Interviewer: The target is a BON domain-containing protein from Actinomycetota, possibly just one domain of it: MTNMHCGPRHYRIRVRGHLGPTIRSAFPALTACAVDGDTVLTGELTDQAALYGVLATFESLGLELVEVRRFDEREPPAE

The starting design is an 88-residue minibinder: PSRRERRIAAALRGFRDALINLYRYLERVKNDGSYSKAEKREVARETDTAARLIARRALEYRDVLPRQVRRVLRVVERIFRLVARVLA

The predicted pose of the binder on its target:
């Protein structure tokens, strides 16, 4: 029986500015890339609760969220 | 519990997990002999910055955050400041 919450969702999250290794350590499931002075975090999060946790952490740390994109498992990951 | 309450609870769990991950990293930097004095100082500066941002956000949202959440944020701030001093 297939579990309806099965499979992680792939996310691309852009935040304003640079994130150092200390802050990035909060999100080991995400890989950080520098893009035009911003930071783009990509990776798979197990469920919607994990996403909400990432967003709550950004809010608590005063990080300015620029963009959030979600990709289904059937969609190819963005570059 | 309502849909809103479930979303808030999930966000708090994720936030807790992020802070635990940060704390584990700080412990590694403190205890792992492979980190140089300069690297420890850089982590200390970033940790102190994080503590100040958490404190600012707690103050900004004081009217909308539950008391329990504000208390947790103050504890986290104090822990981060202590670790930053140890690493400096």
């Amino acid at each position: 029986m297939t579990n309806m919450h099965c499979g992680p969702r792939h996310y691309r999250i852009r935040v304003r500015g640079h994130l150092g290794p200390t802050i990035r350590s909060a999100f080991p499931a995400l890989t950080a890339c520098a893009v035009d002075g911003d930071t783009v975090l990509t990776g798979e999060l197990t469920d919607q609760a994990a996403l909400y946790g990432v967003l709550a952490t950004f809010e608590s740390l005063g990080l300015e969220l620029v963009e959030v994109r979600r990709f289904d498992e059937r969609e190819p990951p963005a570059e | 519990p309502s849909r809103r309450e479930r979303r808030i609870a999930a966000a708090l769990r994720g936030f807790r997990d992020a802070l635990i991950n940060l704390y584990r990293y700080l412990e590694r930097v403190k205890n792992d002999g492979s980190y140089s004095k300069a690297e420890k100082r850089e982590v200390a500066r970033e940790t102190d910055t994080a503590a100040r941002l958490i404190a600012r956000r707690a103050l900004e949202y004081r009217d909308v955050l539950p008391r329990q959440v504000r208390r947790v944020l103050r504890v986290v701030e104090r822990i981060f400041r202590l670790v930053a001093r140890v690493l400096a």

How does it sit?

Designer: Two binder helices lie against a mostly helical patch. The first runs from target A49 and Y52, past A56 and T57, to the stretch from P21 to P28. The second reaches target T22 and E59 through L61. Every structure and outcome here is computed, and no binding has been measured.

Interviewer: What about E46H/R57E? Binder E46 hydrogen-bonds to target T22, and binder R57 to the backbone of target E59.

Designer: This variant is less likely to bind, by the model, and has no reliable pose. A glutamate beside target E59 could be repelled, but either change may be responsible.

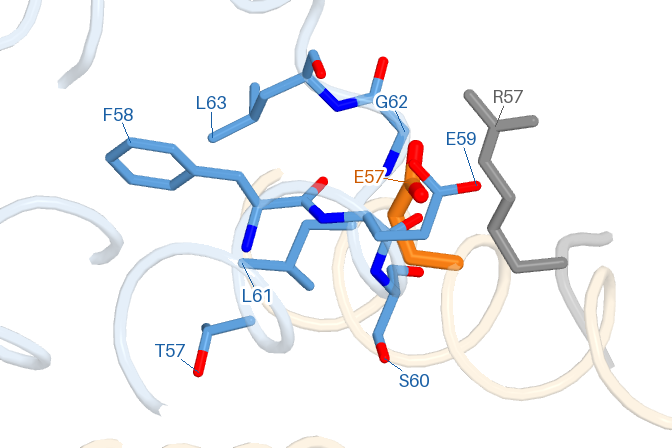
R57E overlaid on the earlier pose near target E59 and S60, with the old side chain gray, the new one orange and target residues blue. These views use one predicted model apiece and draw its polar contacts as dashes; the description keeps to bonds found in a majority of the models.

Interviewer: Binder Y25 rests on target P21, T22 and S25. What does Y25H do?

Designer: It is predicted to bind more weakly, with no clear placement. Histidine's smaller, more polar ring probably covers that patch less well.

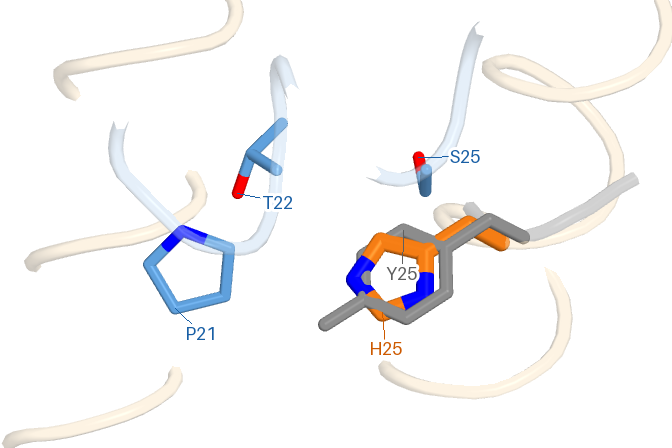
Y25H beside target P21, T22 and S25.

Interviewer: And L22A/R57P? Binder L22 touches target T22 and A26, and binder R57 lies against target E59 and S60.

Designer: Binding is predicted to be weaker, and the pose is uncertain. Alanine removes nonpolar surface and proline tends to disrupt helices, so both are suspects.

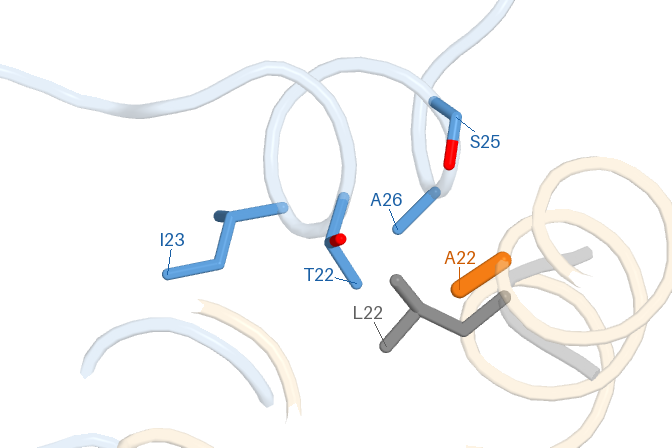
L22A near target T22 and A26.

Interviewer: E46Y/R57T replaces the binder's hydrogen-bond partners for target T22 and E59. What happens?

Designer: By the model, it is less likely to bind, and no dependable pose emerges. Losing either polar contact might explain that.

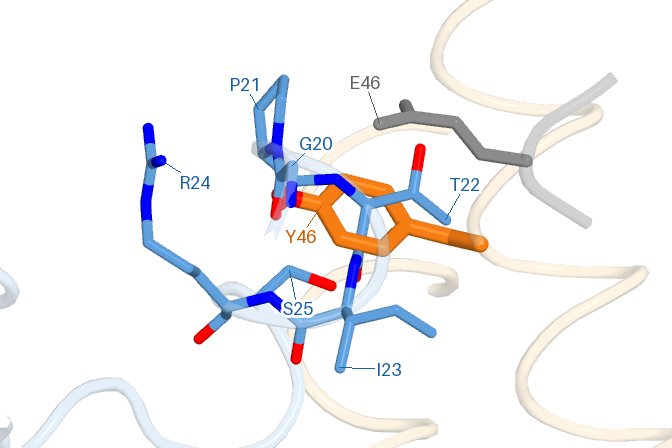
E46Y overlaid on the earlier pose near target G20, P21 and T22.

Interviewer: What of R57K/V64I? Binder R57 meets target E59 and S60, while binder V64 has no steady contact.

Designer: Predicted binding is about the same, so the start remains the incumbent. The lysine only grazes target G62, and the isoleucine makes no lasting contact. The arginine's contacts seem dispensable, at least with a positive charge retained.

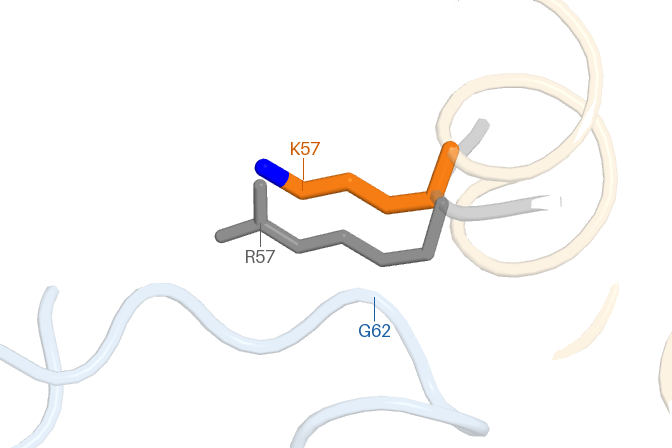
R57K near target G62, with the old binder laid onto the new pose.

Interviewer: How does Y25R fare, at the binder position covering target P21, T22 and S25?

Designer: It is predicted to bind more weakly and lacks a trustworthy pose. Taken with histidine, this suggests the patch prefers tyrosine's broad ring to a more polar side chain.

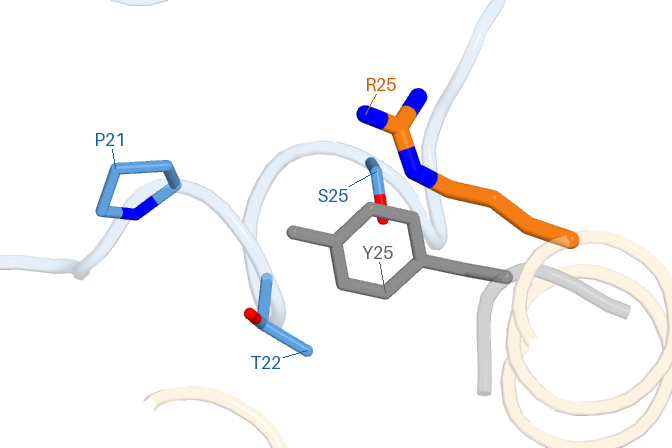
Y25R beside target P21, T22 and S25.

Interviewer: And L22F/L53M? The first binder leucine touches target T22 and A26, the second target L61.

Designer: The model finds it about as likely to bind as the incumbent. Phenylalanine contacts target T22 and I23, and methionine target L61 and G62. Both sites apparently tolerate another nonpolar residue.

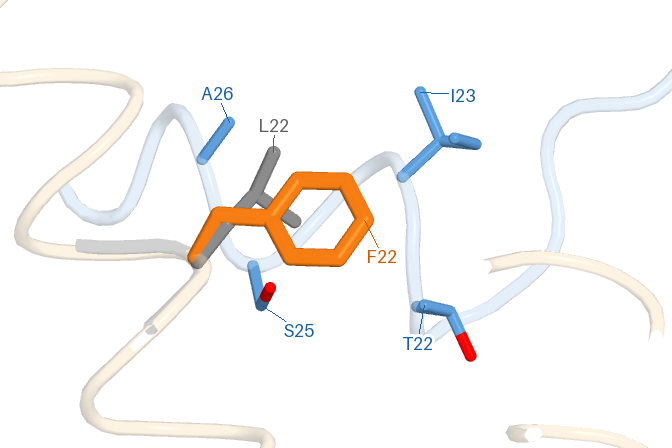
L22F among target T22, I23, S25 and A26.

Interviewer: What about A11Y/L22Y, where binder A11 meets target Y52 and binder L22 meets target T22 and A26?

Designer: That variant is less likely to bind, by the model, and its position is unresolved. Since phenylalanine is tolerated at binder position 22, the added hydroxyl may be awkward, though A11Y could contribute.

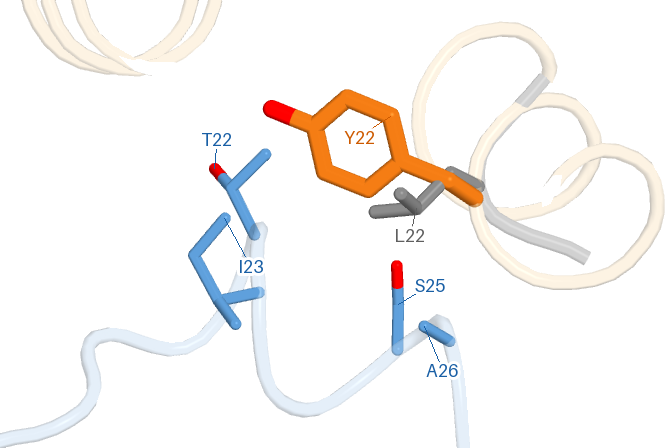
L22Y overlaid on the earlier pose near target T22, I23 and A26.

Interviewer: Binder A50 just brushes target I23 and L61, and binder L53 leans on that same L61. What does A50M/L53R do?

Designer: It is predicted to bind more tightly and becomes the incumbent. Methionine sits against target T22, I23 and L61, while arginine keeps contact with L61. Filling a nonpolar gap is a plausible reason, but neither change appears alone.

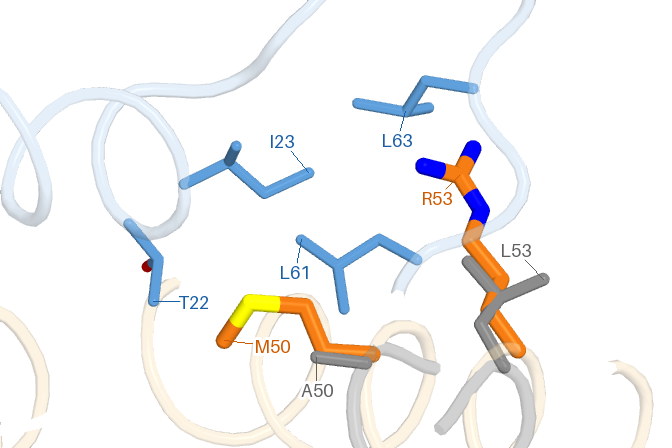
A50M/L53R near target T22, I23 and L61.

Interviewer: From there, N21M/R57L? Binder N21 hydrogen-bonds to the backbone of target A26, and binder R57 to that of target E59.

Designer: It is far less likely to bind, by the model, with no convincing pose. Neither new side chain can donate those hydrogen bonds. The lysine variant manages without the second, which casts suspicion on losing the asparagine or the positive charge.

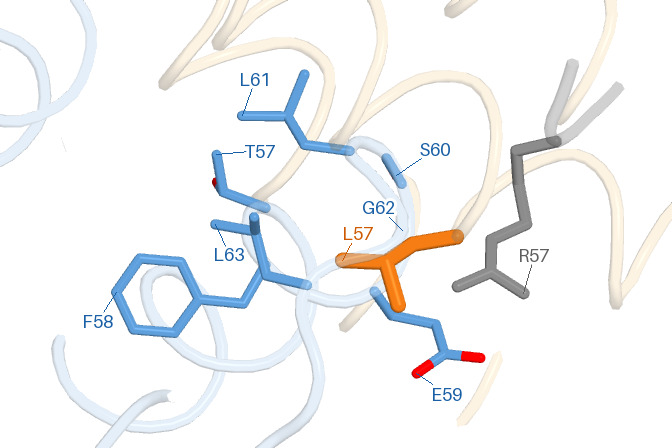
R57L overlaid on the earlier pose near target E59 and S60.

Interviewer: Binder R7 and A11 both touch target Y52. What follows from R7G/A11Y?

Designer: Predicted binding is essentially unchanged, and the incumbent stays. Tyrosine lies on target A56 and hydrogen-bonds to target S60, but glycine makes no steady contact and binder A10 leaves target A49. Gains and losses may cancel. Tolerance of A11Y here also points toward L22Y as the earlier problem.

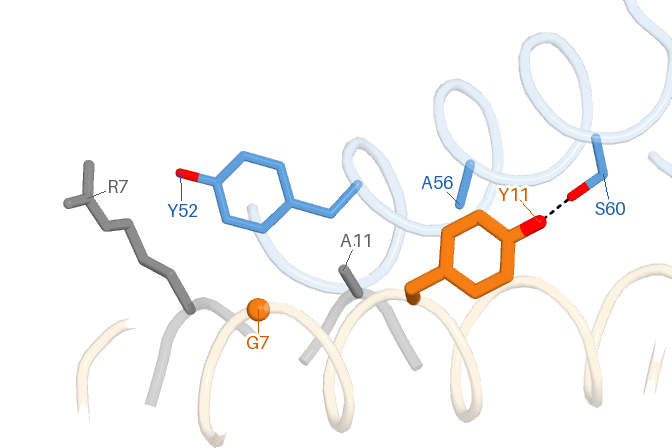
R7G/A11Y near target Y52, A56 and S60.

Interviewer: And E46L alone? Binder E46 lies along target G20, P21 and T22, hydrogen-bonding to the threonine.

Designer: It is predicted to bind far more weakly, and no firm pose remains. This isolates the glutamate. Since the histidine and tyrosine variants also suffer, its carboxylate probably supplies an important hydrogen bond.

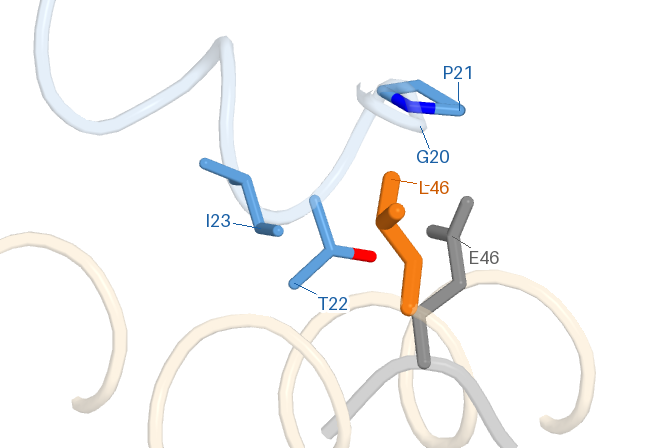
E46L overlaid on the earlier pose near target G20 through I23.

Interviewer: What does M50L do, given that binder M50 contacts target T22, I23 and L61?

Designer: Predicted binding stays about level, so methionine is kept. Leucine holds target I23 and L61 but not T22, and binder F15 loses target A56. Covering the two nonpolar residues may be what counts.

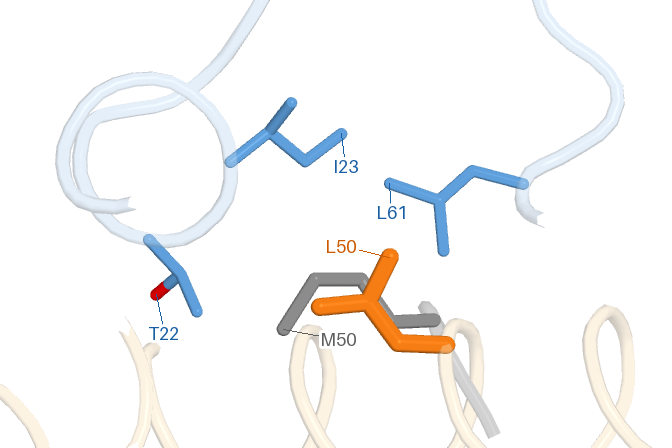
M50L beside target T22, I23 and L61.

Interviewer: How about A18R/M50R? Binder A18 touches target F27 and T57, and binder M50 spans target T22, I23 and L61.

Designer: The model makes it far less likely to bind and cannot place it reliably. Both changes push charge into largely nonpolar surroundings, and either could be costly.

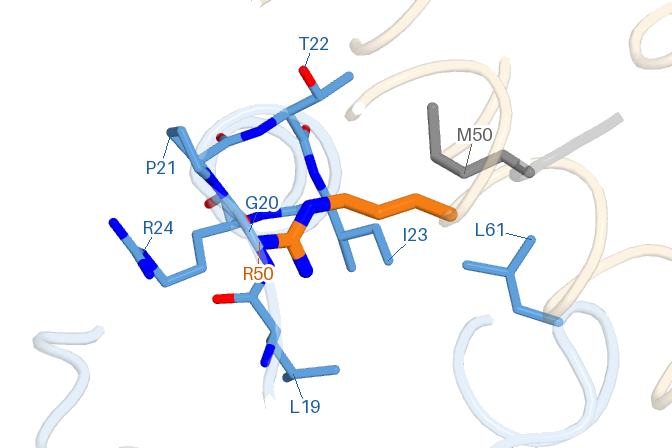
M50R overlaid on the earlier pose near target T22, I23 and L61.

Interviewer: And A18L, replacing that binder alanine next to target F27 and T57?

Designer: It is predicted to bind far more tightly and becomes the incumbent. Leucine contacts target A26, F27 and T57, probably filling space alanine leaves empty. The gain comes even though binder A11 loses target Y52 and binder R57 loses its backbone hydrogen bond to target E59.

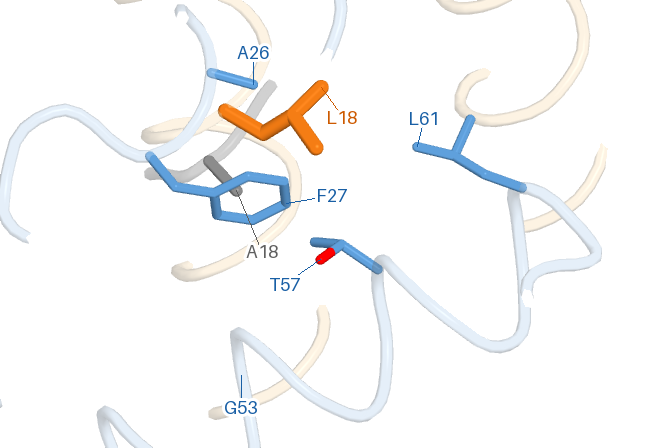
A18L among target A26, F27 and T57.

Interviewer: What about L18A/Y25H? Binder L18 covers target A26, F27 and T57, and binder Y25 covers target P21, T22 and S25.

Designer: Binding is predicted to be far weaker. Alanine keeps only target T57, and histidine only target S25. Binder F15 loses target A56, though binder R57 regains its backbone hydrogen bond. Both changes shrink the packed surface, and the single changes at these positions suggest each contributes.

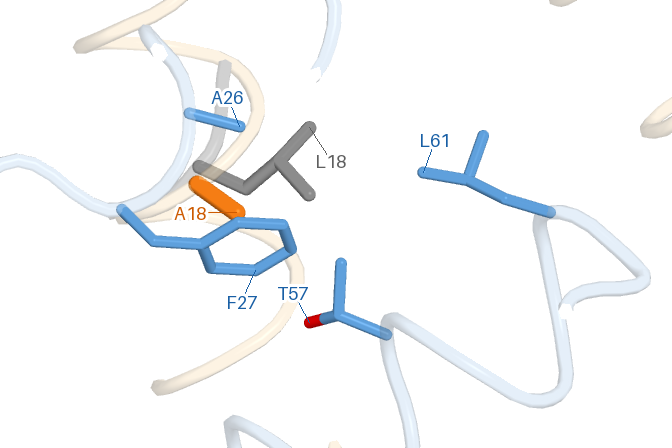
L18A near target A26, F27 and T57.

Interviewer: Which design comes out best overall?

Designer: The one carrying A18L/A50M/L53R, which has a confidently modelled interface and is predicted to bind far more tightly than the start: PSRRERRIAAALRGFRDLLINLYRYLERVKNDGSYSKAEKREVARETDTMARRIARRALEYRDVLPRQVRRVLRVVERIFRLVARVLA

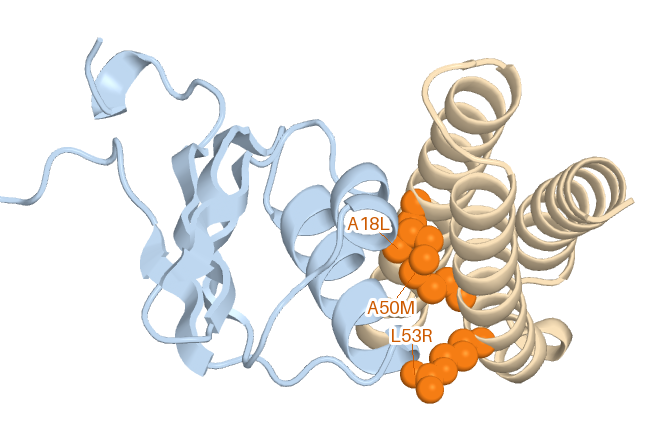
The final complex, with the target pale blue, the binder pale orange and side chains that differ from the start as orange spheres.

Interviewer: So what does this target want from a binder?

Designer: The predictions favor a well-filled nonpolar center: binder L18 against target A26, F27 and T57, and methionine or leucine at binder position 50 against target I23 and L61. Leucine or phenylalanine suits binder position 22, and tyrosine suits 25. Binder F15 and I54 add packing, though no variant probes them.

Around that center, they favor binder E46 hydrogen-bonding to target T22 and, less certainly, binder N21 to the backbone of target A26. In the final model, binder R53 hydrogen-bonds to the backbone of target L61, and binder R57 forms a salt bridge with target E59, although lysine seems acceptable at 57.

They disfavor replacing binder E46 or Y25 and shrinking binder L18. On the weaker evidence of paired changes, they also disfavor charge at binder positions 18 and 50, alanine or tyrosine at 22, and losing the positive charge at 57.